# Tuning a nanobody against ribosome hibernation promoting factor

The nanobody covers a surface of Francisellaceae ribosome hibernation promoting factor made of two helical stretches and their neighboring loops and strands. Every structure here is computed, and every verdict on binding is inferred from those structures, with nothing measured.

Target sequence: MNIQITGRHVEVTDSIKNYVNEKVGKVEHYFDNITSTKVILDVEKDHQVAEAIVTVPGSEFVAKAEDKDLYAAIDMLEDKLARQLKKHKDKMRCNHGE

Starting nanobody: EVQLVESGGGVVQPGGSLRLSCAASGFTFSSYNMSWVRQAPGKGPEWVSSIPAKTGSSYYADSVKGRFTISRDNSKNTLYLQMNSLRPEDTALYYCARDSSTRPGRFDKSSQGTLVTVSS

Here is the predicted structure of the unmutated complex.
């Protein structure tokens, strides 16, 4: 998975890039046909924000998380994305007919 | 005074193993994201691995993934790097670093470094 990462008020260092790829990349476990993933990181004084836009055929999922620690915000972002993708996958199975 | 003191470097043959330790004092170790960084002769610093304090999810540069393991023992205020299957390309000065609480991916304290030489 190729994740496009943009930093606002934060340099996207190798450690940050690798953490995003490790955590957000795990969403492939829930959906095989992800067509694009964009992550936006923003750092302000006492809160750090991670936002993702995940595109699949026919749908787009947006999630946003924040914490005083950027790595914790990225963990929460992964969790939110996983919940949305699982929900979408379950709808696809329910719409199988019968 | 914030101090980071590393140990465990040395000379090892290719395929060998070393374990680095980094003793921390003067700050609340359990609250900080911690990292290992290396600098090969004549090159700039290269991030190796990190272990965030809050999540505990260790992560690695692609060049060391599967061979190196970072860990921490908060009861001993100590950071570790287990290095297995060492290659000549791993030769570098290795130092531990405390992540900045306000500038993620940046470090506000670093140790002096311990030399790891991998050669036959």
């Amino acid at each position: 998975m190729n994740i496009q990462i943009t930093g606002r008020h934060v340099e996207v260092t190798d450690s940050i890039k690798n953490y995003v790829n490790e955590k957000v990349g795990k969403v492939e476990h829930y959906f095989d046909n992800i067509t694009s993933t964009k992550v936006i990181l923003d750092v302000e004084k006492d809160h750090q924000v991670a936002e993702a836009i995940v595109t699949v055929p026919g749908s787009e999922f947006v999630a946003k998380a924040e914490d005083k620690d950027l790595y914790a915000a990225i963990d929460m972002l992964e969790d939110k994305l996983a919940r949305q993708l699982k929900k979408h996958k379950d709808k696809m199975r329910c719409n199988h007919g019968e | 005074e914030v101090q980071l003191v590393e140990s465990g470097g040395g000379v090892v043959q290719p395929g060998g193993s070393l374990r680095l330790s980094c003793a921390a004092s003067g700050f609340t170790f359990s609250s900080y994201n911690m990292s290992w960084v290396r600098q090969a002769p004549g090159k700039g610093p290269e991030w190796v691995s990190s272990i965030p304090a809050k999540t505990g999810s260790s992560y690695y540069a692609d060049s060391v993934k599967g061979r190196f393991t970072i860990s921490r023992d908060n009861s001993k205020n100590t950071l570790y790097l287990q290095m297995n299957s060492l290659r000549p390309e791993d030769t570098a000065l290795y130092y531990c670093a405390r992540d900045s609480s306000t500038r993620p991916g940046r470090f506000d304290k670093s140790s002096q470094g311990t030399l790891v030489t991998v050669s036959s």

Numbering runs sequentially along each chain, without an antibody scheme. On the target, one helix carries S15, N18 and Y19, and the other carries L70, Y71 and D75. V43, Q48 and D67 lie in strands, and V10, E11 and D69 in loops. Each mutant is made from the best design so far, called the working design, and compared with it.

1. Is the D99K mutant predicted to hold onto the target as well as before? No, it holds on less well. Binder D99, in the CDR3 loop, only grazes target Y71, yet with lysine the nanobody has no reliable placement. That faint contact does not explain the loss.

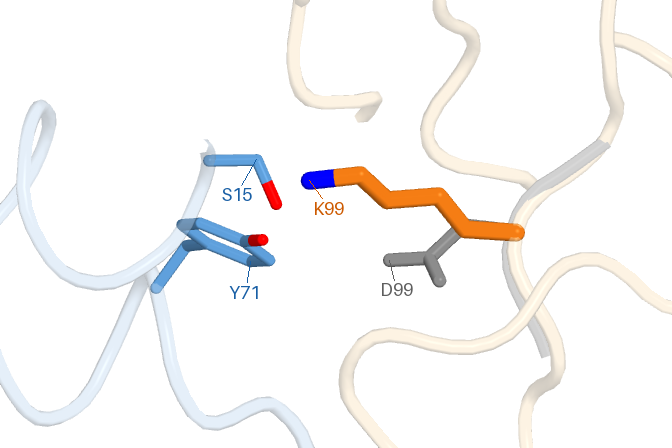
D99K is overlaid on the earlier pose, with the old side chain gray, the new one orange, and target S15 and Y71 blue. Each close-up shows one of several predicted models, with close polar atoms joined by dashes; the text counts only contacts that most of the models share.

2. Does G105L strengthen the modelled hold? No, predicted binding gets weaker. This CDR3 glycine brushes target T13, S15, I16 and Y71, and leucine leaves the binding arrangement uncertain. There may be too little room for a side chain.

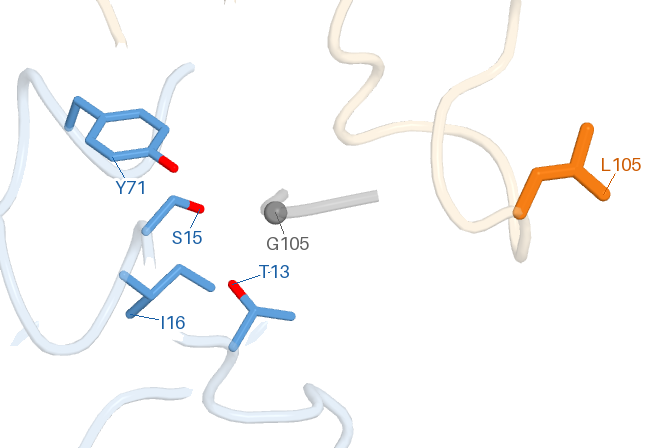
G105L is overlaid on the earlier pose beside target T13, S15, I16 and Y71.

3. Which word fits the predicted binding of P104M, stronger or weaker? Weaker. The CDR3 proline rests on a hydrophobic patch of target V10, V43 and L70. Methionine is also nonpolar but yields no dependable complex, suggesting that the compact, rigid ring matters.

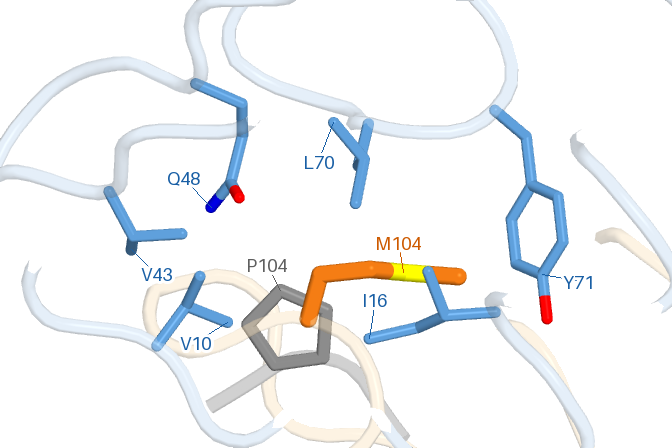
P104M is shown with target V10, V43, Q48 and L70.

4. Is S57R predicted to bind worse than the working design? Yes, it is worse. In CDR2, S57 lies against target Y19 and hydrogen bonds to K23. The arginine mutant cannot be placed with confidence, perhaps because a long, positive side chain suits neither the space nor the nearby lysine.

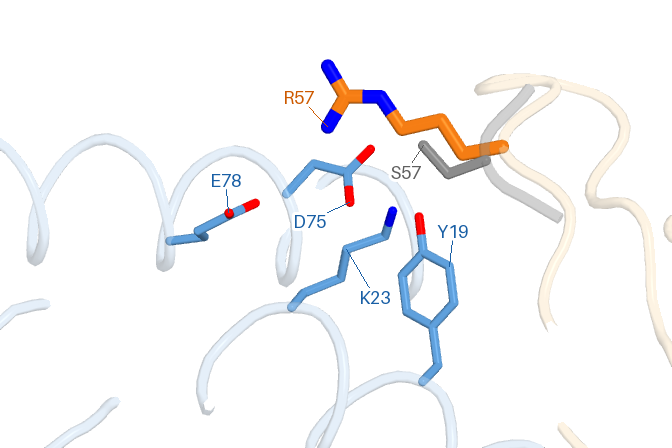
S57R is shown with target Y19, K23, D75 and E78.

5. Might D99F be expected to bind more poorly? Yes, poorer binding is expected. Aspartate's light touch on target Y71 again gives way to an uncertain complex. Since both a positive and an aromatic replacement lose ground, the aspartate may help shape CDR3.

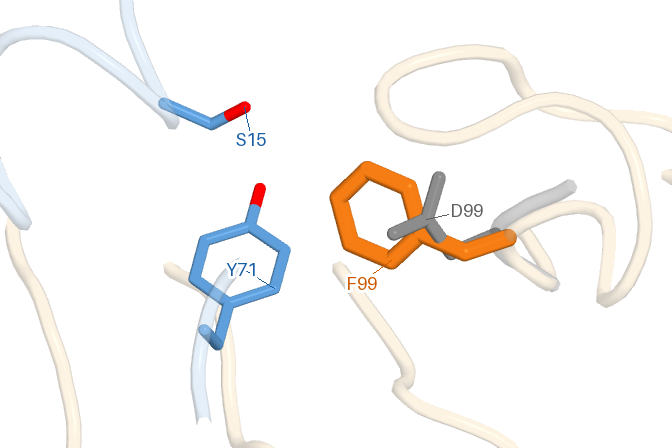
D99F is overlaid on the earlier pose beside target S15 and Y71.

6. Does G105T give better computed affinity than the working design has? No, poorer affinity. Threonine is smaller and more polar than leucine, but it too leaves the docking unresolved. Glycine's close approach to target T13, S15 and I16, or its backbone freedom, may be hard to replace.

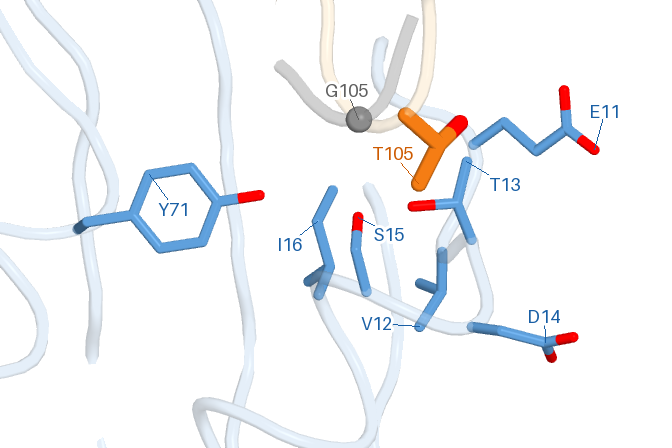
G105T is overlaid on the earlier pose beside target T13, S15, I16 and Y71.

7. Does T55R hold on as well as before in the model? Yes, just as well. The CDR2 threonine hydrogen bonds to target Y19 and leans on A72 and D75, whereas arginine forms a salt bridge with target D79. The trade appears even, and the starting sequence remains the working design.

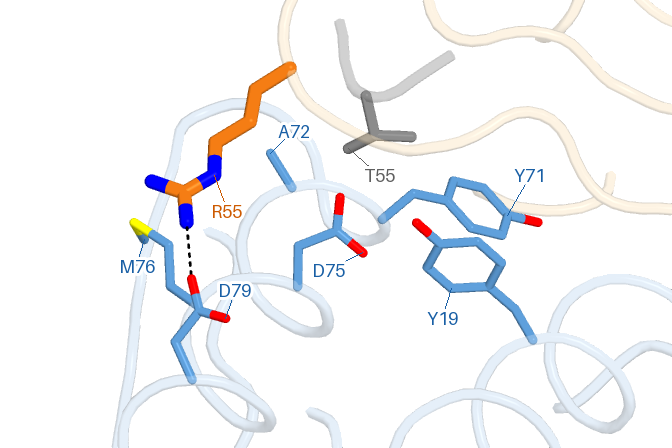
T55R is shown with target Y19, A72, D75 and D79.

8. Does P52L strengthen the predicted hold? Yes, by a large margin. Proline in CDR2 contacts target Y71, while leucine reaches both Y19 and Y71. Nonpolar packing across the two helices plausibly outweighs what is lost: binder N33's hydrogen bond to target D69, and binder T55's packing against target A72 and D75. P52L joins the working design.

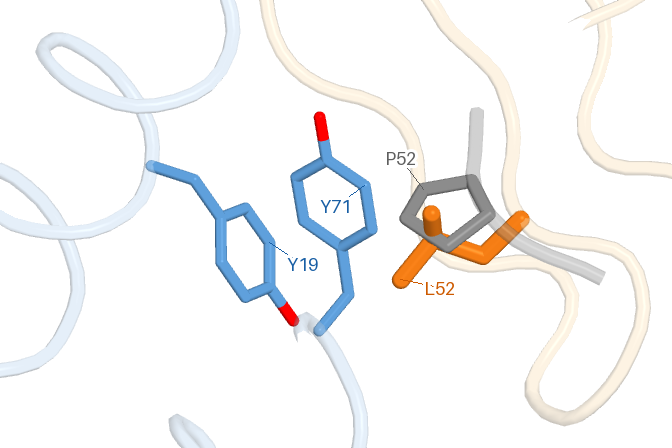
P52L is shown with target Y19 and Y71.

9. Is the predicted binding of K54R stronger or weaker? Neither; it is about equal. The CDR2 lysine pairs with target D67, while arginine pairs with D75 and rests against A72. One acidic partner seems as useful as the other, and lysine stays.

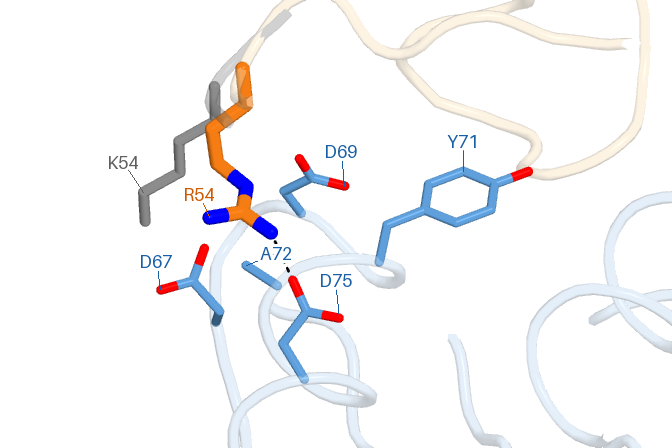
K54R is shown with target D67, A72 and D75.

10. Is Y59L worse at binding than the working design in the model? No, it is better. At the end of CDR2, tyrosine contacts target S15, Y19 and Y71 and hydrogen bonds to Y71. Leucine keeps only the packing against the tyrosines, while binder N33 regains its bond to target D69. The old hydroxyl therefore looks dispensable, and Y59L is carried forward.

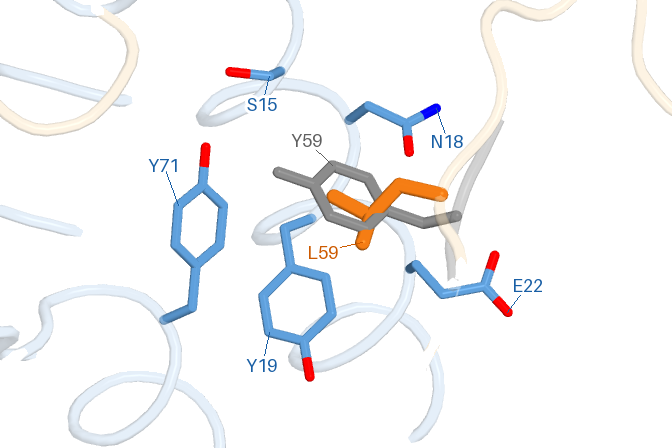
Y59L is shown with target S15, Y19 and Y71.

11. Might S50N be expected to bind more poorly? Yes, much poorer binding is expected. S50, at the start of CDR2, scarcely meets target S15, but asparagine leaves no trustworthy bound arrangement. Crowding is possible, though the contacts alone do not account for so large a drop.

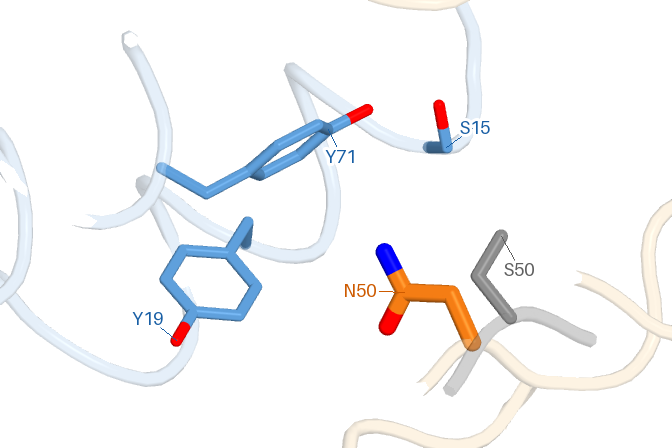
S50N is shown with target S15, Y19 and Y71.

12. Does L52V improve on the working design's predicted affinity? No, it gives poorer affinity. Valine still meets target Y71 but loses Y19, probably because it is shorter. Binder T55 gains packing against target A72 and a hydrogen bond to D75, apparently without making up the difference.

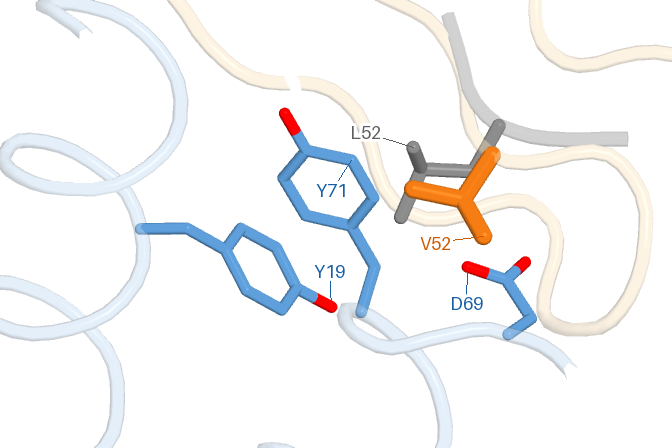
L52V is shown with target Y19, D69 and Y71.

13. Is R106S expected to hold on as well as before? Yes, just as well. The CDR3 arginine forms a salt bridge with target E11, and serine makes no lasting contact. That charge pair seems to add little, as often happens when water competes for the charges. The working design keeps arginine.

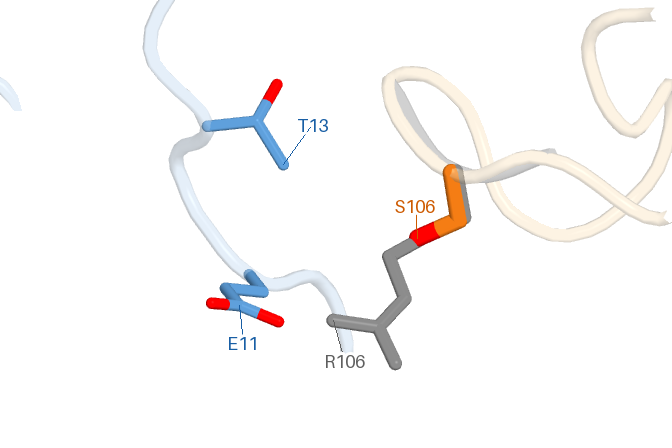
R106S is shown with target E11 and T13.

14. Does T102F strengthen the computed hold? No, predicted binding gets far weaker. The CDR3 threonine skims target V43 and Q48, while phenylalanine skims only V43, and binder K54 gains packing against target D67. These small shifts do not explain the result, though the bulky ring may disturb the loop.

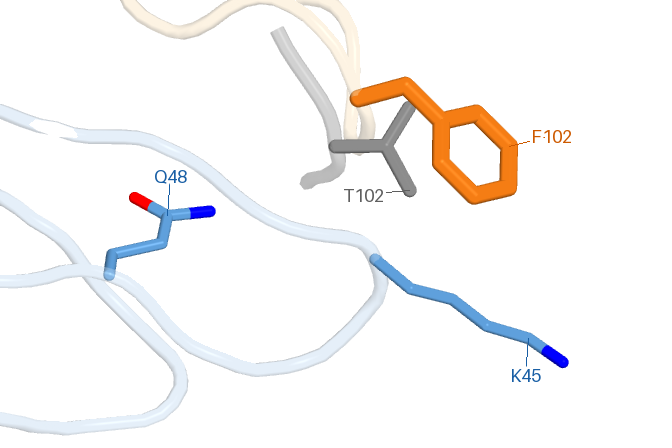
T102F is shown with target K45 and Q48.

15. Which describes the modelled binding of K54T, stronger or weaker? Neither; it is about equal. The salt bridge to target D67 disappears, and threonine only brushes D69. Together with K54R, this suggests that positive charge is optional here. The change is not kept.

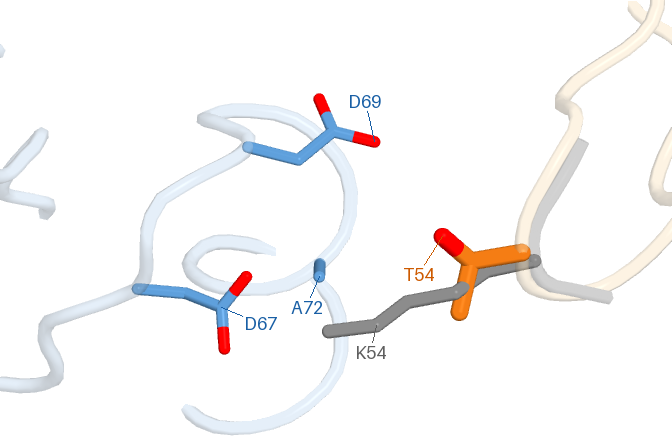
K54T is shown with target D67, D69 and A72.

16. Is S57T a worse predicted binder than the working design? Yes, it is worse. By now S57 only grazes target Y19, and threonine does the same, so the contacts offer no explanation. As arginine also loses ground, the position may prefer a very small residue.

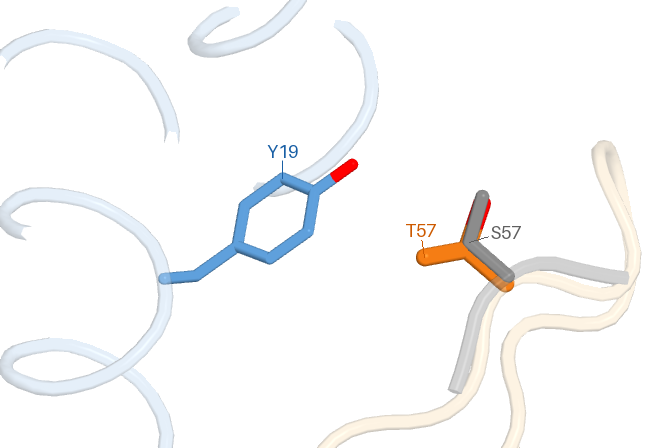
S57T is shown with target Y19.

17. Might L52N be expected to bind more poorly? Yes, far poorer binding is expected. Asparagine hydrogen bonds to target D69 but gives up the packing against Y19 and Y71, and binder Y60 loses a backbone hydrogen bond to target N18. Binder T55 now meets target A72, and binder S57 bonds to and rests on target Y19, without rescuing the mutant. Asparagine is close to leucine in shape, so nonpolar character probably matters alongside reach.

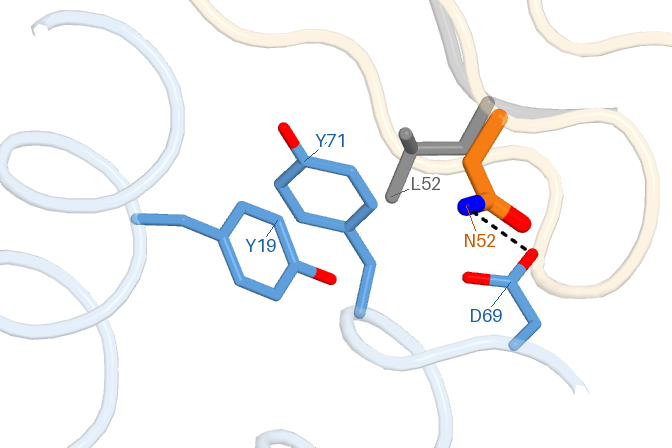
L52N is shown with target Y19, D69 and Y71.

18. Does L59W give better predicted affinity than the working design has? Yes, better affinity. Tryptophan keeps leucine's contacts with target Y19 and Y71, spreads onto S15 and N18, and hydrogen bonds to the S15 backbone. Its broad ring and NH donor seem well matched to this helix face. Binder K54 loses its salt bridge to target D67, which already looks expendable. L59W enters the working design.

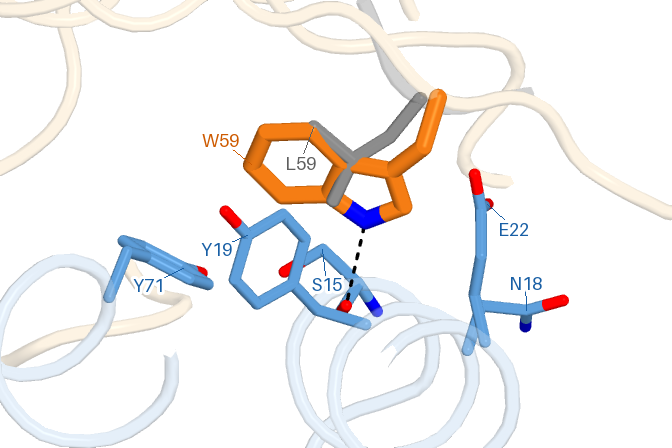
L59W is shown with target S15, N18, Y19 and Y71.

The best design overall is P52L/Y59W relative to the start, and it is predicted to bind far better, with a confidently modelled interface.

Final nanobody: EVQLVESGGGVVQPGGSLRLSCAASGFTFSSYNMSWVRQAPGKGPEWVSSILAKTGSSWYADSVKGRFTISRDNSKNTLYLQMNSLRPEDTALYYCARDSSTRPGRFDKSSQGTLVTVSS

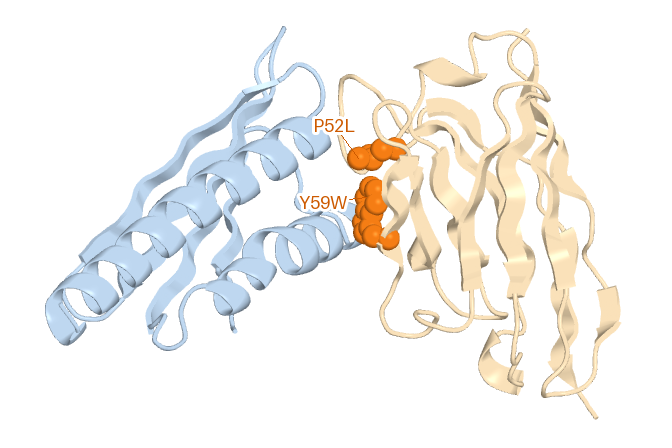
The final complex shows the target in pale blue and the binder in pale orange, with the side chains that differ from the start as orange spheres.

What does this target want from a binder? The predictions favor hydrophobic cover over target Y19 and Y71. At binder position 52, leucine spans both rings and outranks proline, valine and asparagine. At position 59, tryptophan outranks leucine, which outranks tyrosine, so fit appears to count for more than size alone. Around this center, binder W47 lies against target D14, S15 and N18, and binder P104 against target V10, V43, Q48 and L70. Binder N33 hydrogen bonds to target D69, and binder S101 makes a backbone hydrogen bond with target Q48.

The predictions also favor keeping the binder's D99 and P104, and avoiding larger side chains at S50, S57, T102 and G105, even where contact looks slight. Salt bridges from binder positions 54, 55 and 106 make little computed difference, and new polar contacts are a poor exchange for nonpolar packing across the target's two tyrosines.